The target is a MerR family transcriptional regulator from Pseudomonadota, possibly a single domain of the protein.

Target sequence: MKIGELAHLSGLTPSRIRFYERIGLLKTVDRRPNGYRTYPQQAVMILGLITTAQRAGFTLDEIRTLLPPDLEHWTMLY

Starting antibody Fv, numbered sequentially along each chain: VH: QVQLQQSGPELVRPGVSVKISCKGSGYNSKKDSIHWVKQSHAESLEWIGVIVPSNGNTNYNQKFKDKATMTVDISSSTAYLELARLTSEDSAIYYCARGSITLLGFGYWGQGTLVTVSS VL: DIVMTQTPKFLLVSAGDKVTITCKASQSPGLKVTWYQQKPGQSPKLLIYYVSNRYTGVPDRFTGSGYGTDFTFTISTVQAEDLAVYFCQQEYSNPPTFGGGTKVEIK

The predicted pose of the binder on its target:
Amino acid sequence: MKIGELAHLSGLTPSRIRFYERIGLLKTVDRRPNGYRTYPQQAVMILGLITTAQRAGFTLDEIRTLLPPDLEHWTMLY
Amino acid sequence: QVQLQQSGPELVRPGVSVKISCKGSGYNSKKDSIHWVKQSHAESLEWIGVIVPSNGNTNYNQKFKDKATMTVDISSSTAYLELARLTSEDSAIYYCARGSITLLGFGYWGQGTLVTVSS
Amino acid sequence: DIVMTQTPKFLLVSAGDKVTITCKASQSPGLKVTWYQQKPGQSPKLLIYYVSNRYTGVPDRFTGSGYGTDFTFTISTVQAEDLAVYFCQQEYSNPPTFGGGTKVEIK
């Protein structure tokens, strides 16, 4: 999906999504050869986890460390 | 295995404070958050707030910020909810519930603590 | 606060019936909608998170769907052990808020 659809589904602005990418929180980003960002469906769930954790009081550093690529929760994301 | 064991029922007079405990196994996980929820009757659930044990950060429902104080003792894996200056409106069942950085929703709940404020 | 308006408040059904419960949000909670089951004398149990994902161990007869402000919880073939109060919850904004509950009774 494109960043506009992801922003709509997650309730975030595109700039906020790019911020999460830039600081390494959103690690499932896929870039097409044409330079456009495309996002897997799992990105919606990951953004949901990130934003919910922030609202609970986890710091960005904690979230980045504790939500690593070893999240074996593809089943949780689906 | 995560279990949340709450302290027993409280019968108290108006104006007194009460402190409810919630002891968890596996509480020391850096990924956990502890939520507190008030149930005034069968169809009324209200979120009180959340505490993150690993850093001590709290977020309160504004409705409860002058009523409730959440703390945690990491060494005993116990979270606490203190309710101040109780009135009859504070009579309810109070739950602790476990949230996680890897799960949306509250995955496990304590058994509840009945607080009764007698007039 | 986001108000979650849950309907109906009460259902009396026969075993094998389809149960449908809806929650309407006063503003969009995104996809941060959760459904809980509370059986008599028990604490709530997580059934469905993120609109449509079944929590571990939740039978296939429990499903969730929705988009925008309208969310639906369904029990495809209700069983006697499904007698409970069901709650929706949003976690999009603080405070998280719950629907008013739906009591499901079996004839």
């Amino acid at each position: 999906m494109k960043i506009g659809e992801l922003a709509h589904l997650s309730g975030l602005t595109p700039s906020r999504i790019r911020f999460y990418e830039r600081i390494g929180l959103l690690k499932t980003v896929d870039r097409r050869p044409n330079g456009y960002r495309t996002y897997p469906q799992q990105a919606v769930m990951i953004l949901g986890l990130i934003t919910t954790a922030q609202r609970a009081g986890f710091t960005l550093d904690e979230i980045r460390t504790l939500l690593p690529p070893d999240l074996e929760h593809w089943t949780m994301l689906y | 295995q995560v279990q949340l064991q709450q302290s027993g029922p409280e019968l108290v007079r108006p104006g007194v404070s009460v402190k409810i405990s919630c002891k968890g196994s596996g509480y020391n996980s850096k990924k956990d958050s502890i939520h507190w929820v008030k149930q005034s009757h069968a169809e009324s659930l209200e979120w009180i707030g959340v505490i993150v044990p690993s850093n001590g950060n709290t977020n309160y429902n504004q409705k409860f910020k002058d009523k409730a104080t959440m703390t945690v003792d990491i060494s005993s894996s116990t979270a606490y909810l203190e309710l101040a200056r109780l009135t009859s409106e504070d009579s309810a069942i109070y739950y602790c519930a476990r949230g996680s950085i890897t799960l949306l929703g509250f995955g496990y709940w304590g058994q509840g603590t009945l607080v009764t404020v007698s007039s | 606060d986001i108000v979650m308006t849950q309907t109906p408040k009460f259902l009396l059904v026969s075993a094998g019936d389809k149960v449908t419960i809806t929650c309407k949000a006063s503003q969009s909670p995104g996809l941060k909608v959760t459904w809980y089951q509370q059986k008599p004398g028990q604490s709530p149990k997580l059934l469905i998170y993120y609109v449509s994902n079944r929590y571990t161990g939740v039978p296939d007869r429990f499903t969730g769907s929705g988009y925008g402000t309208d969310f639906t919880f369904t029990i495809s073939t209700v069983q006697a052990e499904d007698l409970a109060v069901y709650f929706c919850q949003q976690e999009y904004s603080n405070p998280p808020t719950f629907g008013g509950g739906t009591k499901v009774e079996i004839k």

Nothing here has been tested at the bench: all structures and effects on binding are a model's predictions.

The first candidate, heavy T102Y + light E91Y, ranks far worse than the starting design. Heavy T102, in CDR-H3, originally just grazes target L49 and L67, while light E91, in CDR-L3, makes only marginal contact with target T52 and R55. With both tyrosines present, the model cannot place the antibody reliably. The rings may be too large for these sites, and an acid is also lost near an arginine, but the effects of the two mutations cannot be separated. Neither is kept.

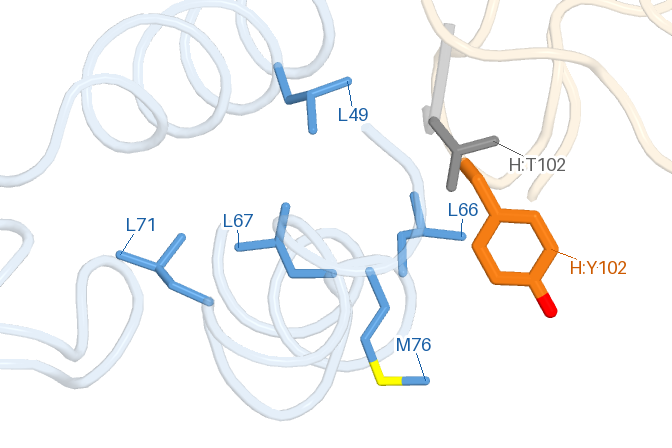
Heavy T102Y beside target L49, L66 and L67, with the old side chain in gray, the new one in orange and target residues in blue. Dashes in these pictures mark polar contacts in a single prediction; the discussion ignores those that don't recur across predictions.

Heavy D32S is predicted to be harmless, ranking about level with the starting design. Aspartate and serine at this CDR-H1 position both lie at the fringe of target F58, and the only new contact appears elsewhere, between heavy T102 and target L77. The negative charge seems to contribute little here. With no gain in rank, the aspartate stays.

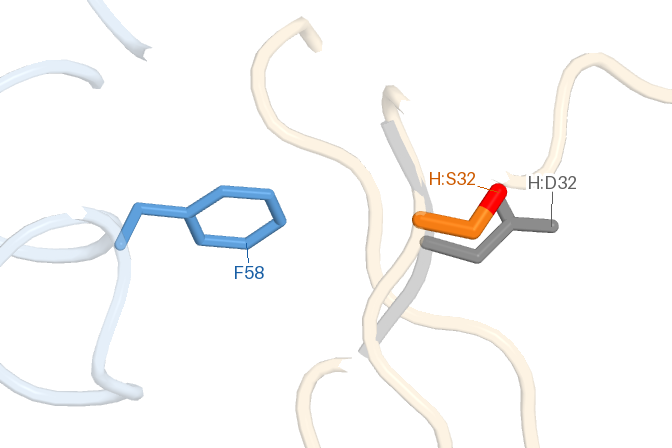
Heavy D32S next to target F58.

The mutation heavy N55R is predicted to be very damaging. In CDR-H2, the asparagine hydrogen-bonds to the backbone of target G57 and to target E62, against which it also rests. An arginine might seem a natural partner for that glutamate, yet the candidate has no dependable binding pose. A short amide can serve both neighbours at close range, whereas arginine probably carries its polar end too far out. The asparagine is retained.

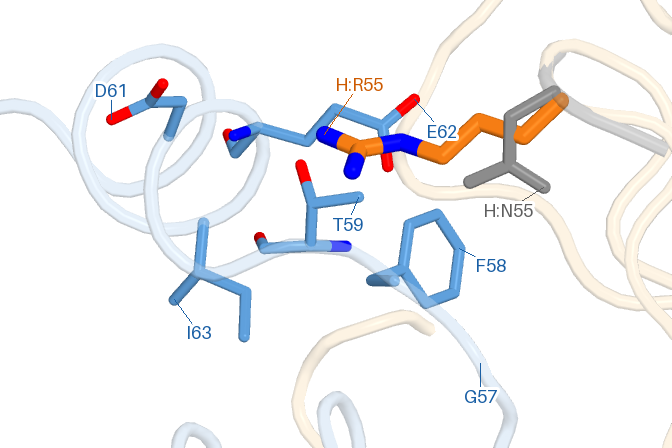
Heavy N55R, laid onto the earlier design's pose, with target G57, F58 and E62.

Heavy S54K + heavy I101F underperforms the starting design in silico by a wide margin. The serine, in CDR-H2, supplies another hydrogen bond to target E62. The isoleucine, in CDR-H3, nestles among target A53, F58, I63, L66 and L67, a hydrophobic patch formed by helices and their adjoining loops. The modelled complex becomes uncertain after the double mutation. Lysine may overshoot the glutamate, or phenylalanine may crowd the patch; either could account for the result, and both are discarded.

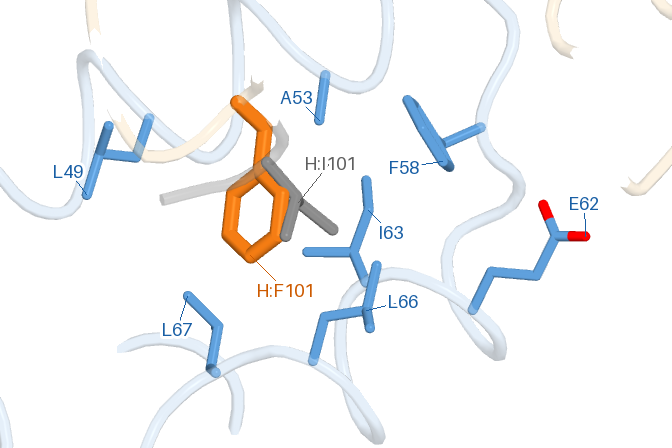
Heavy I101F among target A53, F58, I63, L66 and L67.

The candidate heavy V50I + light K32R also ranks much worse. Heavy V50, in CDR-H2, sits against target A56. Light K32, in CDR-L1, lies over target G48 and hydrogen-bonds to target T51 and T52, although its charge is uncomfortably near that of target R55. No convincing pose survives the two mutations. Both are chemically conservative, but both add bulk where the partners already meet, and arginine does nothing to relieve the like-charge pairing. Which matters more is unresolved, and the starting design remains in place.

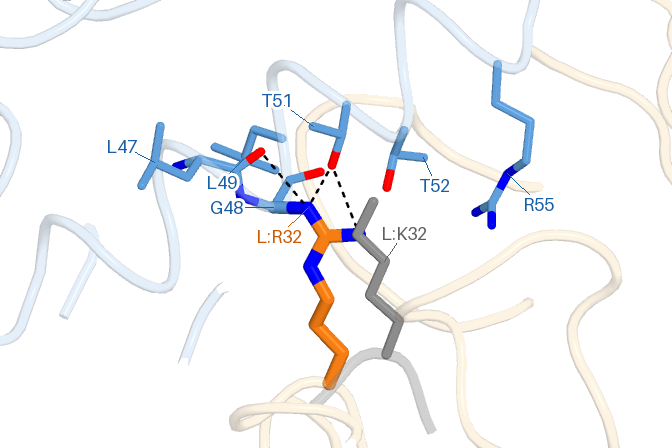
Light K32R near target G48, T51, T52 and R55.

Heavy L104F is predicted to be advantageous and becomes the best design so far. The leucine in CDR-H3 contacts target L49 and T52; the phenylalanine instead spreads across target M45, G48 and L49, and its backbone hydrogen-bonds to target Y78. A glycine leaves an open spot on a helix face, which plausibly suits a flat ring.

The surroundings adjust as well. Heavy L103 and light Y49 come to rest on target Y78, and light K32 gains a hydrogen bond to the backbone of target G48. In exchange, light Y50 loses contact with that glycine, and light Y92 loses its hydrogen bond to the backbone of target G11.

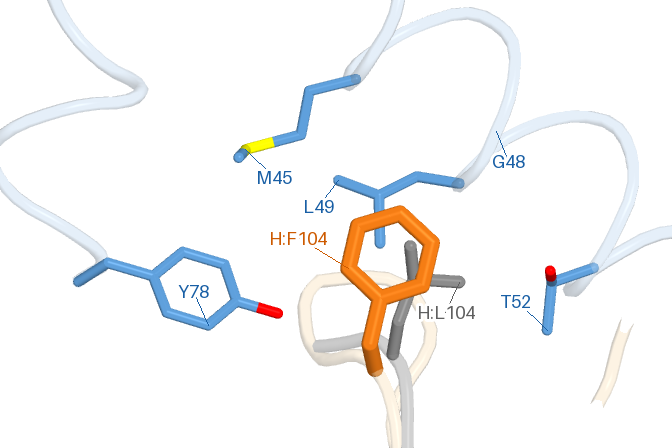
Heavy L104F with target M45, G48, L49, T52 and Y78.

At the same position, heavy F104I ranks worse than the best design so far. Isoleucine preserves the contacts with target G48 and L49 and the backbone hydrogen bond to target Y78, but it does not reach target M45. Light Y50 and light Y92 recover the contacts they had lost, while light K32 gives up its bond to target G48. Since leucine and isoleucine both miss the methionine and both trail phenylalanine, the ring's broader reach is a likely source of its advantage. Heavy F104 is carried forward.

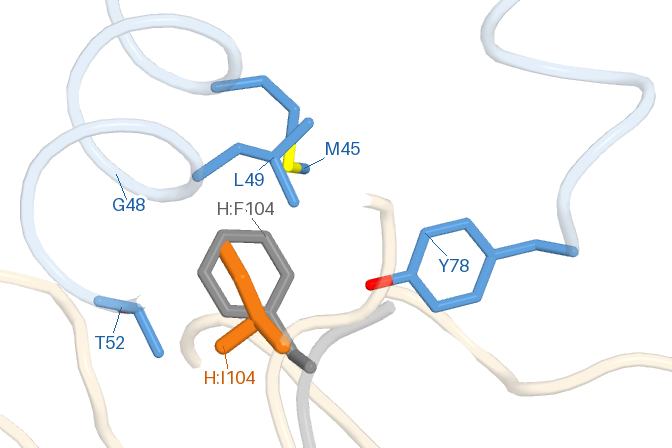
Heavy F104I with target M45, G48, L49 and Y78.

On its own, heavy I101S is predicted to be severely harmful. A small hydroxyl side chain replaces the isoleucine that covers target A53, F58, I63, L66 and L67, and the model no longer settles on a pose. Serine would leave much of this nonpolar patch unfilled and find few hydrogen-bond partners within it. The result points to heavy I101 as an anchor of the interface, and the mutation is dropped.

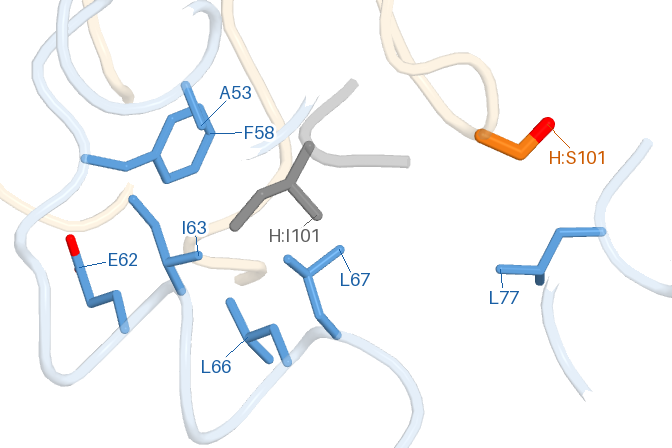
Heavy I101S, laid onto the earlier design's pose, facing target A53, F58, I63, L66 and L67.

Heavy I101V + heavy F104P falls far below the best design so far in the ranking. Valine shortens the side chain in the patch around target F58, while proline removes the ring from target M45, G48 and L49. Proline also lacks a backbone NH and constrains the loop, which could disturb the hydrogen bond to target Y78. The pose is again unreliable, so these explanations are conjecture, and the candidate does not show whether valine alone would be tolerated. Both mutations are rejected.

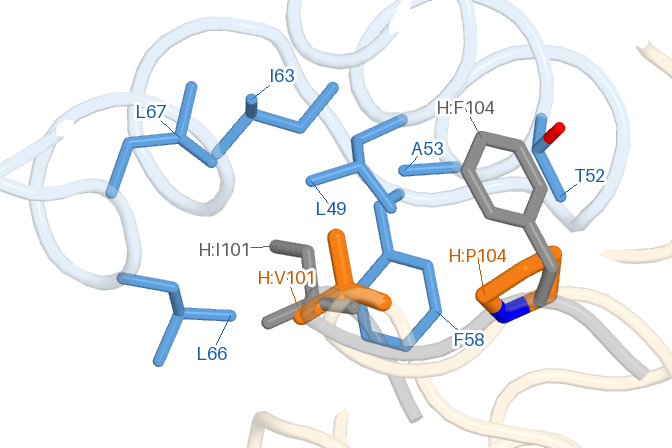
Heavy I101V + heavy F104P with target L49, T52, A53, F58, I63 and L66.

In CDR-L2, light Y50T is predicted to be strongly damaging. The tyrosine lies against target M45 and hydrogen-bonds to the backbone of target V44. Threonine loses that bond and scarcely reaches the methionine, and the backbone hydrogen bond from heavy F104 to target Y78 disappears too. Although threonine still has a hydroxyl, it appears too short to span the gap to this helix. The tyrosine stays.

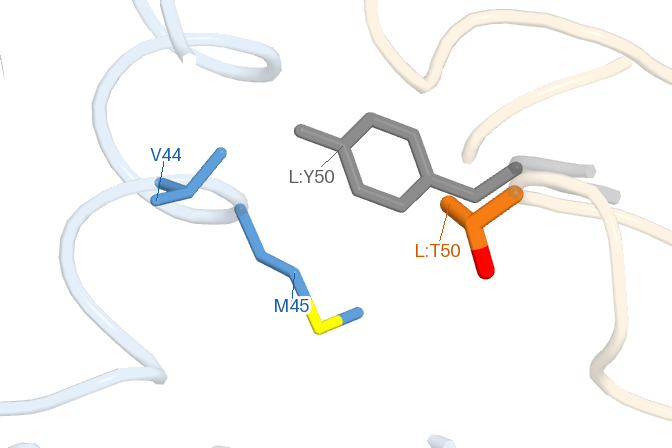
Light Y50T opposite target V44 and M45.

Light G30A + light Y50F outperforms the best design so far in silico and takes its place. In CDR-L1, the glycine has no lasting contact with the target, whereas the alanine's methyl group meets target S10. Light F50 cannot form the tyrosine's hydrogen bond, but it packs against both target V44 and M45. Light Y92 also settles onto target G11 and regains its hydrogen bond to that residue's backbone.

The gain cannot be assigned to either mutation alone. Read alongside the threonine result, however, it suggests that light position 50 depends on a large ring and can do without the hydroxyl.

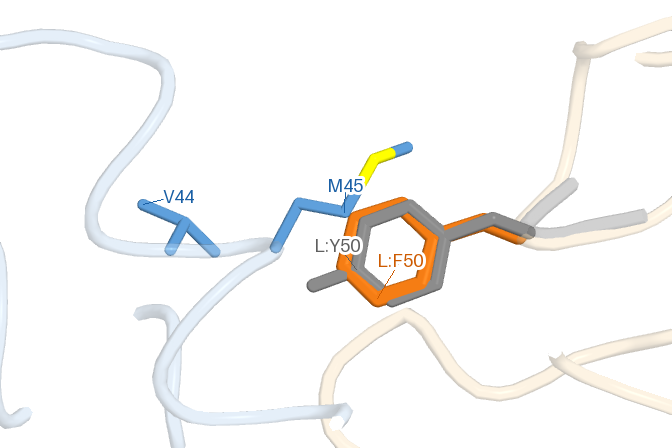
Light Y50F opposite target V44 and M45.

Light E91D is predicted to be tolerated, with essentially no change in rank. By now the glutamate hydrogen-bonds through its backbone to target R55. Aspartate keeps that bond and adds a salt bridge to the same arginine, and light N94 gains a hydrogen bond to it as well. These additions look favorable, and the contacts do not explain why they bring no benefit. Light E91 is retained.

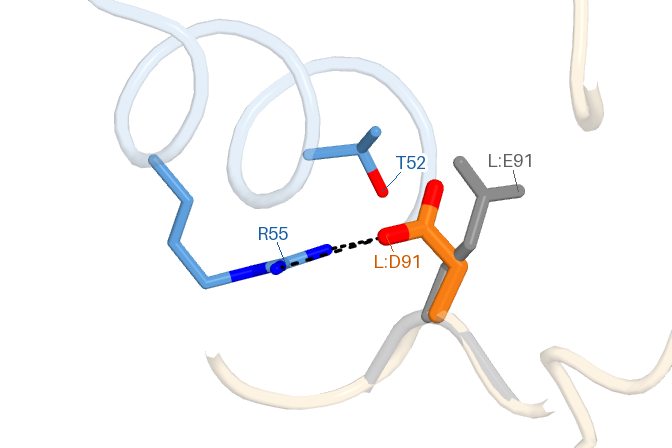
Light E91D with target T52 and R55.

Further along CDR-L3, light P96D is predicted to be helpful, giving a new best design so far. The proline makes no persistent contact with the target, but the aspartate forms a salt bridge with target R55, and light K32 no longer sits close to that like charge. The backbone of light S93 now hydrogen-bonds to the arginine, light L31 meets target L9, and heavy V52 meets target A56. Hydrogen bonds are lost from heavy N59 to the backbone of target A56 and from light N94 to that of target R55.

The benefit may come from supplying an extra negative charge while easing the repulsion; light E91D only exchanged one acid for another. Removing proline may also let the loop adjust.

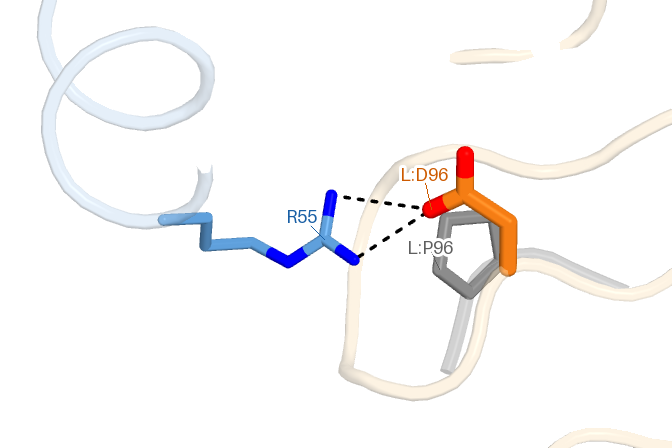
Light P96D with target R55.

The framework mutation light Y49A ranks about the same as the best design so far. Alanine still touches target Y78, as the tyrosine does, and light N53 joins it there, while heavy T102 loses contact with target L67. The large ring seems dispensable, perhaps because a neighbour compensates. The mutation offers no advantage and is not adopted.

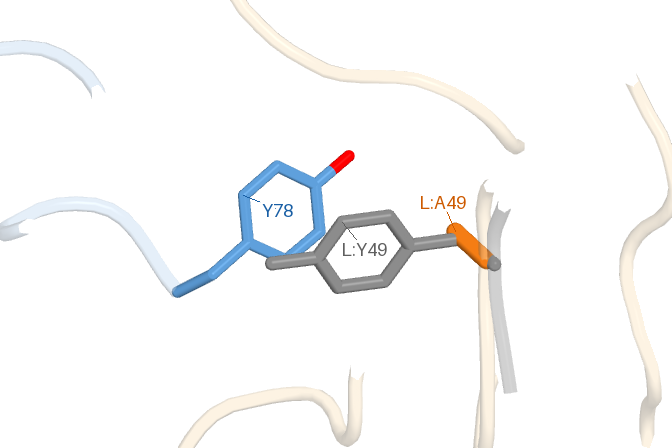
Light Y49A beside target Y78.

Light N53Y is likewise predicted to be harmless, leaving the rank roughly unchanged. The CDR-L2 asparagine only brushes target M45, whereas tyrosine packs against it. Meanwhile heavy T102 loses its contacts with target L67 and L77, which may offset the addition on a methionine already covered by heavy F104 and light F50. The asparagine is kept.

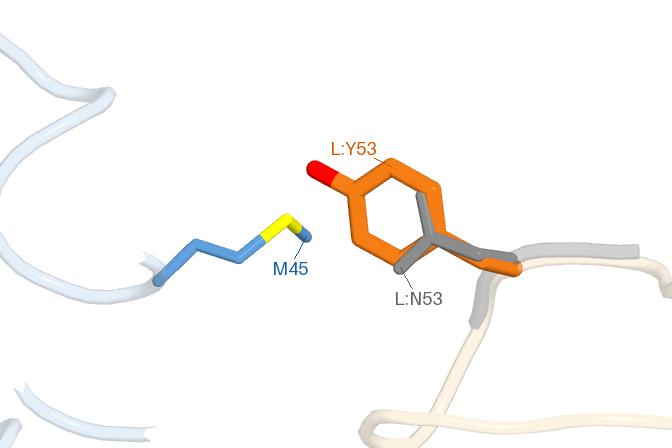
Light N53Y beside target M45.

The best design overall carries heavy L104F + light G30A + light Y50F + light P96D. It ranks far better than the starting design, and its interface is predicted with confidence.

Final design: VH: QVQLQQSGPELVRPGVSVKISCKGSGYNSKKDSIHWVKQSHAESLEWIGVIVPSNGNTNYNQKFKDKATMTVDISSSTAYLELARLTSEDSAIYYCARGSITLFGFGYWGQGTLVTVSS VL: DIVMTQTPKFLLVSAGDKVTITCKASQSPALKVTWYQQKPGQSPKLLIYFVSNRYTGVPDRFTGSGYGTDFTFTISTVQAEDLAVYFCQQEYSNPDTFGGGTKVEIK

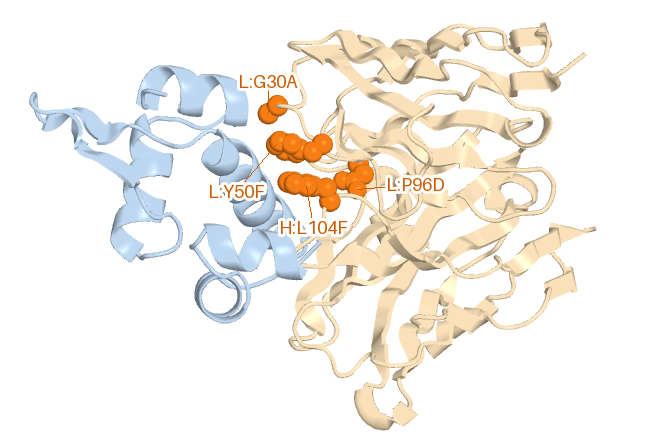
The whole final complex, with the target in pale blue, the antibody in pale orange and the side chains that differ from the start as orange spheres.

Against this target, the predictions favor hydrophobic packing at two sites. Isoleucine at heavy 101 fills the patch formed by target A53, F58, I63 and L66, and aromatic rings at heavy 104 and light 50 cover the helix face bearing target V44, M45, G48 and L49. Around these sites, the favored design keeps short polar side chains at heavy 54 and 55 for target E62, and lysine at light 32 for target T51 and T52. It adds an acid at light 96 for target R55 and, as part of a double mutation, a small alanine at light 30 against target S10.

The predictions argue against serine at heavy 101, aliphatic side chains in place of the ring at heavy 104, threonine at light 50 and arginine at heavy 55. Enlarging two interface residues at once fares badly in each pair tried, though no single position can be blamed. Heavy 32 and light 49 and 53 accept the mutations tried without benefit, as does light 91 when it remains acidic, so an added contact is not in itself a sign of better predicted binding.